The target is a DUF2267 domain-containing protein from the Rhizobium/Agrobacterium group.

Target sequence: MTVPQEFTQASRDFEAVLVDVRDKAMVSTTHRAFTTLEAVLRVFRRRLTAEQGLAFAGLLNVGLRALFVKDWNINEPVADFGTMEQMQAEVMALRHNHNLSPNTAIQDVVAALRSHIDERALLAFLKSVSPEAMYFWGFKGEVE

Starting antibody Fv, with its heavy (H:) and light (L:) chains each numbered sequentially: VH: QVQLVQSGAEVKKPGSSVKVSCKASGYTFTLYYMHWVRQAPGQGLEWMGWINPQRGSTQYNEKFKGRVTITADKSTSTAYMELSSLRSEDTAVYYCARLDQPSGYWGQGTTVTVSS VL: DIQMTQSPSSLSASVGDRVTITCKASQNILDFLAWYQQKPGKAPKSLISSADILQSGVPSRFSGSGSGTDFTLTISSLQPEDFATYFCQQSYSLPRTFGQGTKVEIK

In silico complex, binder last:
């Protein structure tokens, strides 16, 4: 009996995400890519209910799913999406003020992640959340 | 056929308050922020604030903070903007608007005139 | 606050002319820029969102371009119904801010 490939390849699949994030965000190392990725995922997670967050996690590969749910306090109030400037400031605060791509980190990470997520499934999920969720991921179409 | 229909024109005295309504139809009211924007005669557009109708959370332009209150009633799909301590400089057309992507829709405007 | 500066403040052009209006942001706003048309006594009407996305029902002679700080609205062949004032608006930050407007007059 073989272990499913998504689990046996989990580390390789996650490293492929980190390489893409590194290249898109123009950071020097995959370690810096990791902290950028983690920050962007946490900023997005703050805007989701626990139910929405679990549905989103189901779209992710094993490594991304584990990172997305890590240290999640589901009792924190759900935040408004607000503005891109506000969310980018949250990313910078979570990265301990390493200013490698100060106002594009969200765009860069989501652009990388979209090549590692079923695009149709991601869009369907985002439409179920809000127009701001679609916009966070760079989708500019109508929700309804 | 997104439609934003505002309450009628108002004439007010300095020091009083005005409350403008904006009834939305043709879309899911709670999915989009409702913005309030004003335009003084012959002047440009000035953002006053927004509300997330789903959560009731608001953000205001600091210029108006303390004088403006934006509310929404989900059951009637209606947003409200109240401006207090009116001054002659507050004479303007007040718009509700859905300014967030993908497209912007504007109410017809409500003229508020503040005069002694 | 992010300042939005339009150029020119007004222009006159003939039917059929190519018209270009520019908008400059005081800081990088990525592509978070909208264009509106406002006719006298009317509410603004959305033309362009996200710098270059033409809104439903807007004629294809309108187009937008740019990113970062410098943005352009182009009317490829001016029509009589395009007499209006045009505003840009940034949606990157709060407060939302608008350009001062460009009045287009048809000769």
């Amino acid at each position: 009996m073989t272990v499913p490939q998504e689990f046996t390849q989990a580390s390789r699949d996650f490293e492929a995400v980190l390489v893409d994030v590194r290249d898109k965000a123009m950071v020097s190392t995959t370690h810096r890519a990791f902290t950028t990725l983690e920050a962007v995922l946490r900023v997005f997670r703050r805007r989701l209910t626990a139910e929405q967050g679990l549905a989103f996690a189901g779209l992710l590969n094993v490594g991304l799913r584990a990172l997305f749910v890590k240290d999640w306090n589901i009792n924190e109030p759900v935040a408004d999406f607000g503005t891109m400037e506000q969310m980018q400031a949250e990313v910078m605060a979570l990265r301990h003020n390493h200013n490698l791509s100060p106002n594009t980190a969200i765009q860069d990470v989501v652009a990388a992640l979209r090549s590692h997520i079923d695009e149709r499934a991601l869009l369907a999920f985002l439409k179920s959340v809000s127009p701001e969720a679609m916009y966070f991921w760079g989708f500019k179409g109508e929700v309804e | 056929q997104v439609q934003l229909v505002q309450s009628g024109a108002e004439v007010k005295k300095p020091g009083s308050s005005v409350k403008v309504s904006c009834k939305a139809s043709g879309y899911t009211f709670t999915l989009y922020y409702m913005h309030w924007v004003r335009q003084a005669p012959g002047q440009g557009l000035e953002w006053m604030g927004w509300i997330n109708p789903q959560r009731g959370s608001t953000q205001y332009n600091e210029k108006f903070k303390g004088r403006v209150t934006i509310t929404a009633d989900k059951s009637t799909s209606t947003a409200y903007m109240e401006l207090s301590s009116l001054r002659s400089e507050d004479t303007a057309v007040y718009y509700c608007a859905r300014l967030d992507q993908p497209s912007g829709y504007w109410g017809q405007g409500t003229t508020v005139t503040v005069s002694s | 606050d992010i300042q939005m500066t339009q150029s020119p403040s007004s222009l006159s052009a003939s039917v059929g002319d190519r018209v270009t209006i520019t908008c400059k942001a005081s800081q990088n706003i990525l592509d978070f820029l909208a264009w509106y048309q406002q006719k006298p006594g009317k509410a603004p009407k959305s033309l362009i969102s996200s710098a270059d996305i033409l809104q439903s029902g807007v004629p294809s002679r309108f187009s937008g371009s740019g990113s970062g700080t410098d943005f352009t609205l182009t009317i490829s062949s001016l029509q009589p119904e395009d007499f209006a004032t045009y505003f840009c608006q940034q949606s990157y930050s709060l407060p939302r801010t608008f350009g001062q407007g460009t009045k287009v007059e048809i000769k």

All structures and effects on binding described here are computed predictions, and none is a laboratory measurement.

## Variant 1: H:Tyr33Phe

H:Tyr33, in CDR-H1, hydrogen-bonds to the backbone of target Gly82 and rests against target Glu132. Phenylalanine keeps the ring and drops the hydroxyl. Against the target, H:Tyr33Phe is predicted to perform worse than the starting Fv, which remains the working design.

The antibody settles into a different pose, with H:Phe33 against target Asp23 and Lys24. Since only the hydroxyl is removed, its hydrogen bond probably helps hold the original arrangement.

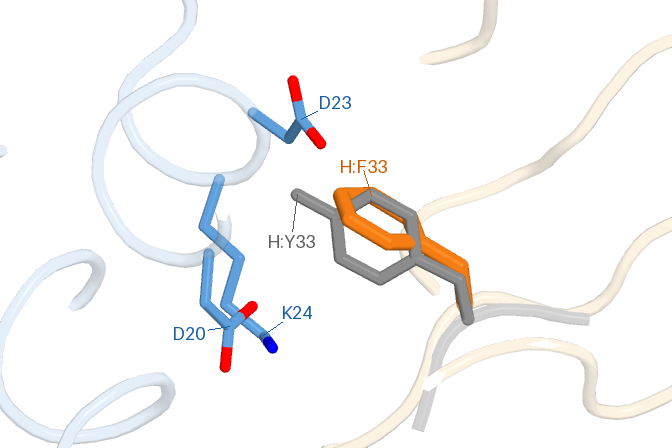
H:Tyr33Phe with the old binder laid onto the new pose, showing the old side chain in gray, the new one in orange and target Asp20, Asp23 and Lys24 in blue. Throughout, dashed lines are the polar contacts of just the one model drawn; the description keeps to bonds found in a majority of the models.

## Variant 2: H:Thr28Leu + L:Asp31Asn

H:Thr28, in CDR-H1, hydrogen-bonds to target Glu144 through both backbone and side chain. L:Asp31, in CDR-L1, forms a salt bridge with target Lys140. Set against the working design, this variant has far inferior predicted binding and is dropped.

No reliable pose emerges. Leucine lacks threonine's hydroxyl and asparagine lacks aspartate's charge, so either lost polar interaction could be responsible.

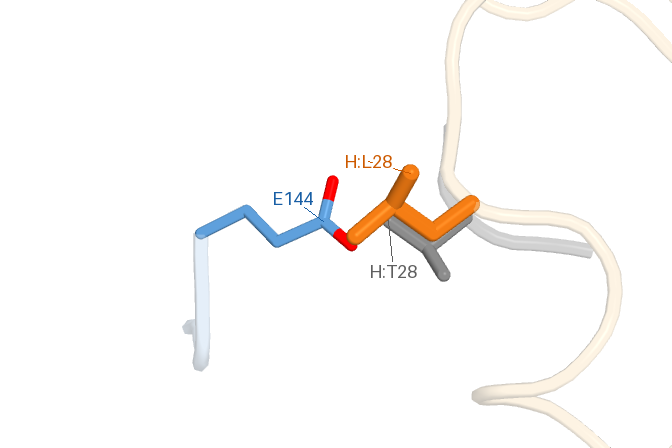
H:Thr28Leu laid onto the earlier pose, beside target Glu144.

## Variant 3: L:Phe32Gln + L:Leu94Ala

L:Phe32, in CDR-L1, lies against target Met84, and L:Leu94, in CDR-L3, against target Thr83. On evaluation, this variant is predicted to bind much more weakly than the working design. Neither mutation is kept.

The complex is too uncertain to read contacts from. Polar glutamine is plausibly a poorer partner for methionine than an aromatic ring, and alanine may be too short to reach the threonine. The two effects cannot be separated.

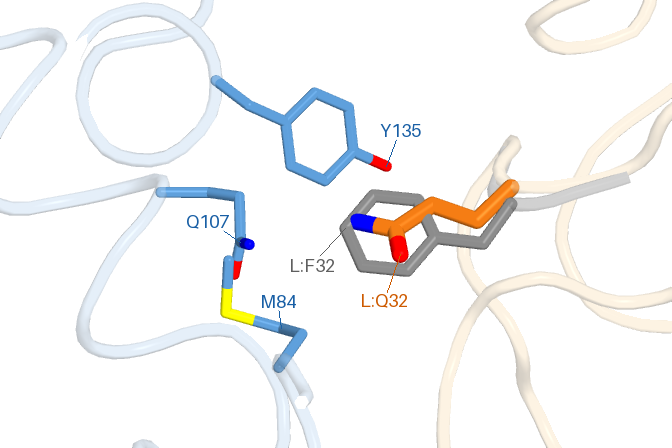
L:Phe32Gln laid onto the earlier pose, with target Met84, Gln107 and Tyr135.

## Variant 4: H:Tyr32Val + L:Ser93Ala

H:Tyr32, in CDR-H1, sits against target Pro131. L:Ser93, in CDR-L3, touches target Glu85 and hydrogen-bonds to it. In the prediction, the pair of mutations renders the binder far less sticky toward the target, and the working design stands.

H:Val32 only grazes the proline, while L:Ala93 still touches the glutamate but loses the hydrogen bond. Aromatic rings stack well on proline and hydroxyls pair well with carboxylates, so both losses may count.

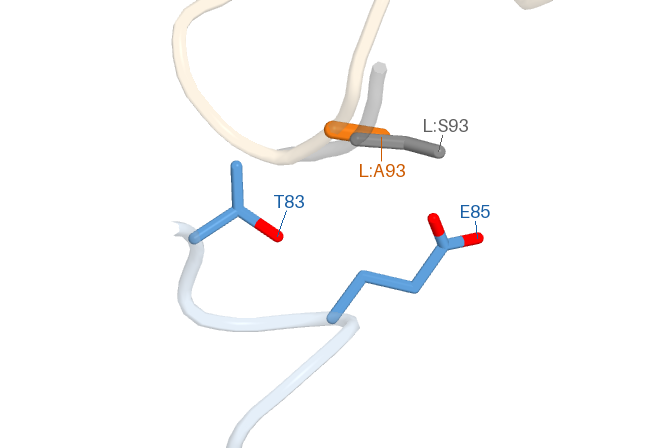
L:Ser93Ala with target Thr83 and Glu85.

## Variant 5: H:Tyr33Asn + L:Asn28Ser

H:Tyr33, the partner of target Gly82 and Glu132, becomes a short amide. L:Asn28, in CDR-L1, only brushes target Asn103 before its change to serine. The variant is expected to bind the target far worse than the working design and is set aside.

The antibody cannot be placed with confidence. Asparagine can donate a hydrogen bond but lacks tyrosine's reach, which together with variant 1 suggests that both ring and hydroxyl matter. A contribution from the light-chain mutation is not excluded.

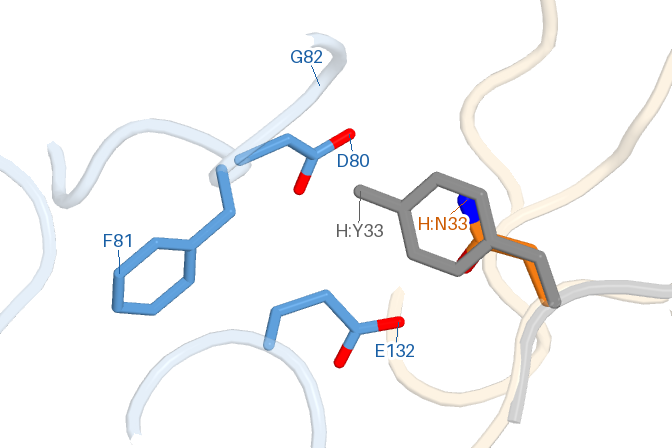
H:Tyr33Asn laid onto the earlier pose, with target Asp80, Phe81, Gly82 and Glu132.

## Variant 6: L:Ser50Ala + L:Tyr92Arg

L:Ser50, in CDR-L2, touches target Lys140. L:Tyr92, in CDR-L3, lies across target Met84 and Glu85 and shares a backbone-to-backbone hydrogen bond with the latter. Modelled binding strength seems far lower than for the working design, so neither mutation carries forward.

There is no dependable pose to inspect. Arginine might appear to suit the nearby glutamate, but it gives up the aromatic face against the methionine. Loss of the serine hydroxyl could also contribute.

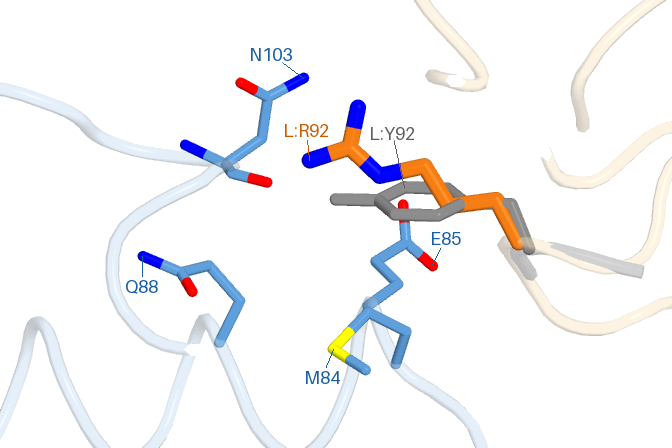
L:Tyr92Arg laid onto the earlier pose, with target Met84, Glu85, Gln88 and Asn103.

## Variant 7: H:Pro102Arg

H:Pro102, in CDR-H3, nestles against target Gly141 and Glu142. Against the target, the arginine variant is predicted to perform far worse than the working design and is discarded.

Its placement is unresolved. A long, positive side chain may crowd this stretch of the target or be repelled by target Lys140.

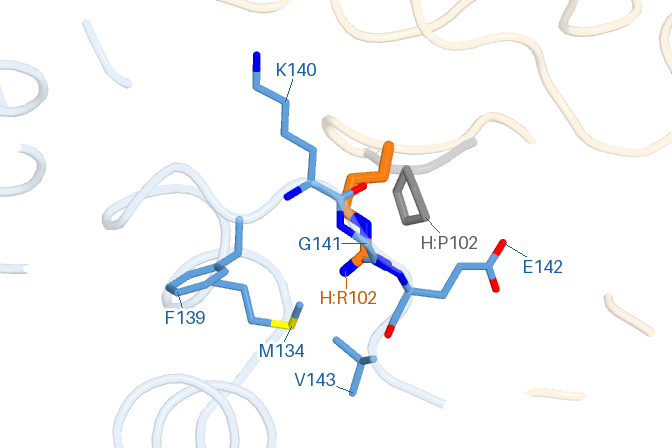
H:Pro102Arg laid onto the earlier pose, with target Met134 and Phe139 through Val143.

## Variant 8: H:Ser57Tyr

H:Ser57, in CDR-H2, hydrogen-bonds to target Asp80. Set against the working design, H:Ser57Tyr shows far inferior computed binding and is not kept.

The prediction gives no trustworthy complex. Tyrosine has a hydroxyl too, but carries it much farther from the backbone. Its ring probably fits poorly where H:Asn52 and H:Arg55 converge on the same aspartate.

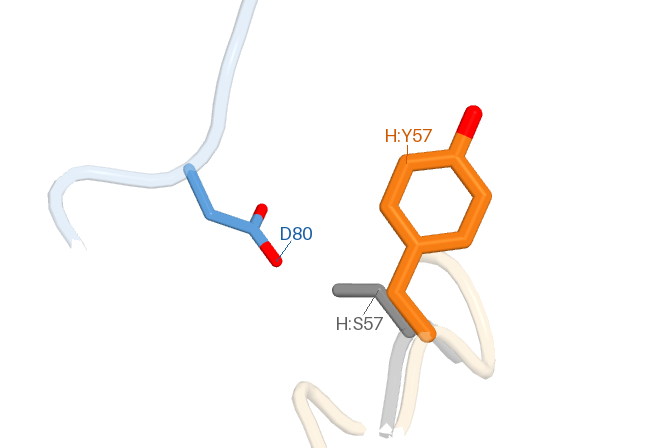
H:Ser57Tyr laid onto the earlier pose, beside target Asp80.

## Variant 9: L:Ser93Asp

Aspartate replaces L:Ser93, whose hydroxyl bonds to target Glu85. On evaluation, this binder is predicted to bind much more weakly than the working design, so serine stays.

No pose is well supported. The mutation removes a hydrogen-bond donor, as alanine does in variant 4, and likely adds repulsion between neighbouring carboxylates.

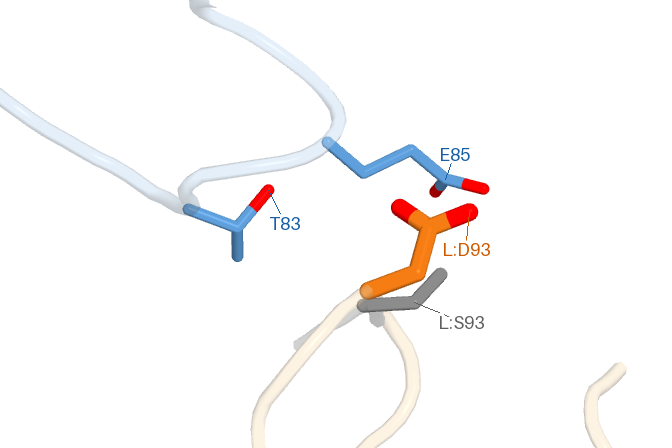
L:Ser93Asp laid onto the earlier pose, with target Thr83 and Glu85.

## Variant 10: H:Ser57Phe

H:Ser57, hydrogen-bonded to target Asp80, now becomes phenylalanine. As modelled, this renders the binder far less sticky toward the target, and the working design is unchanged.

The binding geometry is again uncertain. With or without a hydroxyl, an aromatic ring fares poorly here, suggesting that the aspartate needs a small donor close to the binder's backbone.

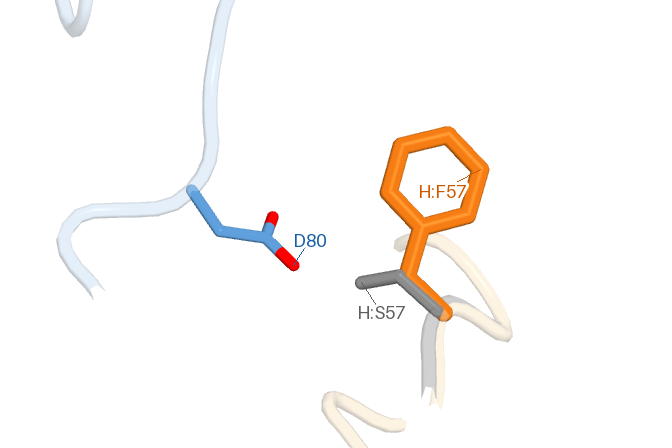
H:Ser57Phe laid onto the earlier pose, beside target Asp80.

## Variant 11: H:Leu31Arg

H:Leu31, in CDR-H1, leans on Glu144 at the end of the target sequence. The arginine variant is expected to bind the target better than the working design, and takes its place.

H:Arg31 hydrogen-bonds to the backbone of target Lys127, in a helix, while L:Leu30 loses its contact with target Gln107. Arginine's length and donor groups suit an exposed backbone carbonyl, and that bond plausibly outweighs the packing given up.

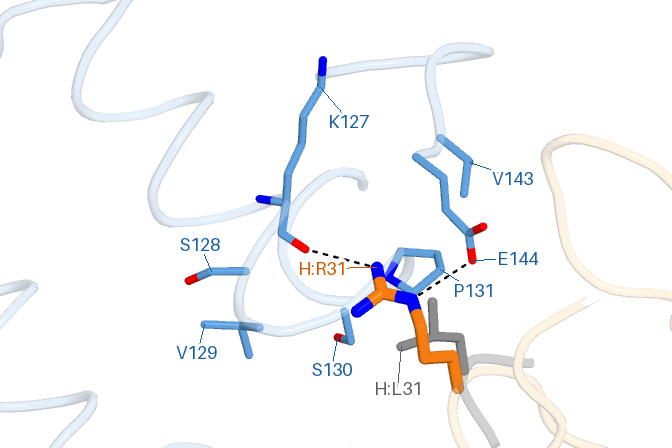
H:Leu31Arg with target Lys127 through Pro131, Val143 and Glu144.

## Variant 12: L:Leu94Asn

L:Leu94, which rests on target Thr83, becomes a polar residue of similar size. Predicted binding strength seems higher than for the working design, so L:Leu94Asn is carried forward with H:Leu31Arg.

L:Asn94 keeps the threonine contact. Elsewhere, H:Gln59 gains a hydrogen bond to target Gln86, and L:Ile53 comes against target Lys140. The benefit may come from a small resettling of the interface, since the local contact alone does not explain it.

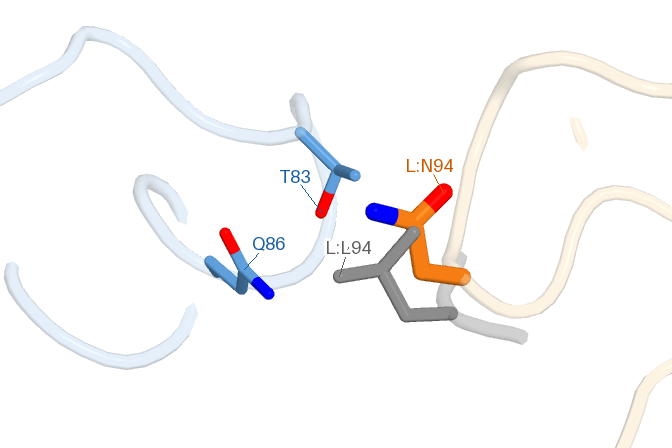
L:Leu94Asn with target Thr83 and Gln86.

## Variant 13: H:Asp100Ser + H:Pro102Val

Both positions lie in CDR-H3. In the working design, H:Asp100 scarcely reaches target Tyr135, while H:Pro102 touches target Tyr135, Gly141 and Glu142. Against the target, this variant is predicted to perform better, and both mutations join the working design.

H:Ser100 now sits against target Tyr135, and H:Val102 against target Tyr135 and Lys140. H:Arg31 also gains contact with target Pro131, and H:Tyr33 a hydrogen bond to the backbone of target Phe81. Removing a negative charge near the target's glutamates may help, and compact valine may fit where arginine apparently does not. Neither mutation is tested alone, so the credit belongs to the pair.

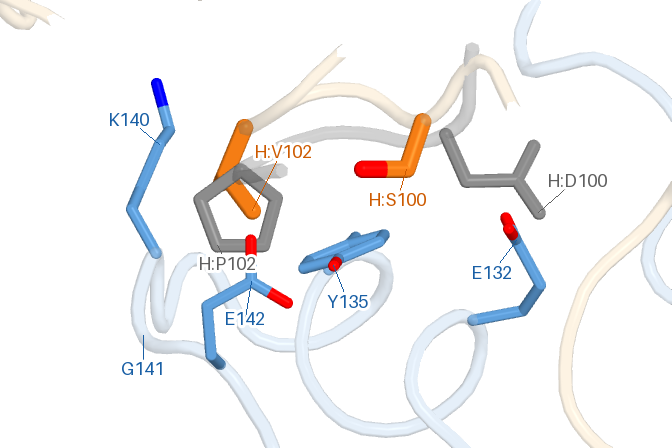
H:Asp100Ser + H:Pro102Val with target Glu132, Tyr135, Lys140, Gly141 and Glu142.

## Variant 14: L:Ile53Val

L:Ile53, in CDR-L2, lies against target Lys140, and valine shortens it by one carbon. Set against the working design, the variant is about equal in predicted binding, and isoleucine is retained.

L:Val53 makes only glancing contact with the lysine, which suggests that this packing contributes little.

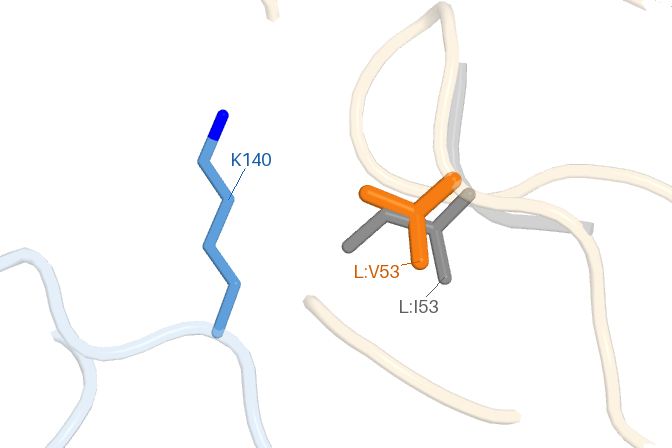
L:Ile53Val beside target Lys140.

## Final design

The best design overall is variant 13, carrying H:Leu31Arg + H:Asp100Ser + H:Pro102Val + L:Leu94Asn. It is predicted to bind far better than the starting Fv, and its interface is modelled with confidence.

Final sequence: VH: QVQLVQSGAEVKKPGSSVKVSCKASGYTFTRYYMHWVRQAPGQGLEWMGWINPQRGSTQYNEKFKGRVTITADKSTSTAYMELSSLRSEDTAVYYCARLSQVSGYWGQGTTVTVSS VL: DIQMTQSPSSLSASVGDRVTITCKASQNILDFLAWYQQKPGKAPKSLISSADILQSGVPSRFSGSGSGTDFTLTISSLQPEDFATYFCQQSYSNPRTFGQGTKVEIK

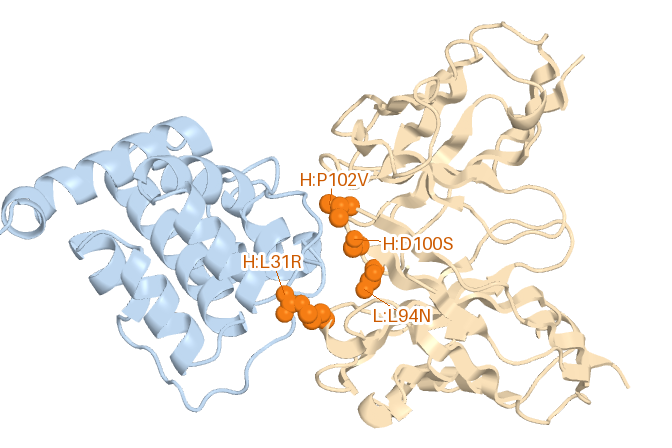
The whole final complex, with the target in pale blue, the binder in pale orange and side chains that differ from the start as orange spheres.

## What this target wants

Along target residues 78 to 86, the predictions favor well-placed hydrogen-bond donors beside aromatic rings. H:Asn52, H:Arg55 and a small H:Ser57 surround target Asp80, H:Tyr33 reaches the loop backbone, and L:Ser93 bonds to target Glu85. H:Trp50 covers target Gly82 and Thr83, while L:Phe32 and L:Tyr92 meet target Met84. Beside target Thr83, L:Asn94 is preferred to leucine.

Along target residues 127 to 143, they favor a long donor, H:Arg31, for the backbone of target Lys127, and the ring of H:Tyr32 on target Pro131. Compact, uncharged H:Ser100 and H:Val102 join H:Gln101 on target Tyr135, and acidic L:Asp31 pairs with target Lys140. Several preferences in both regions rest only on modelled contacts or paired mutations.

The single mutations argue most clearly against removing the H:Tyr33 hydroxyl, or placing an aromatic ring at H:57, arginine at H:102 or aspartate at L:93. The predicted gains come from reworking hydrophobic or loose contacts while keeping the side chains that already form hydrogen bonds and salt bridges.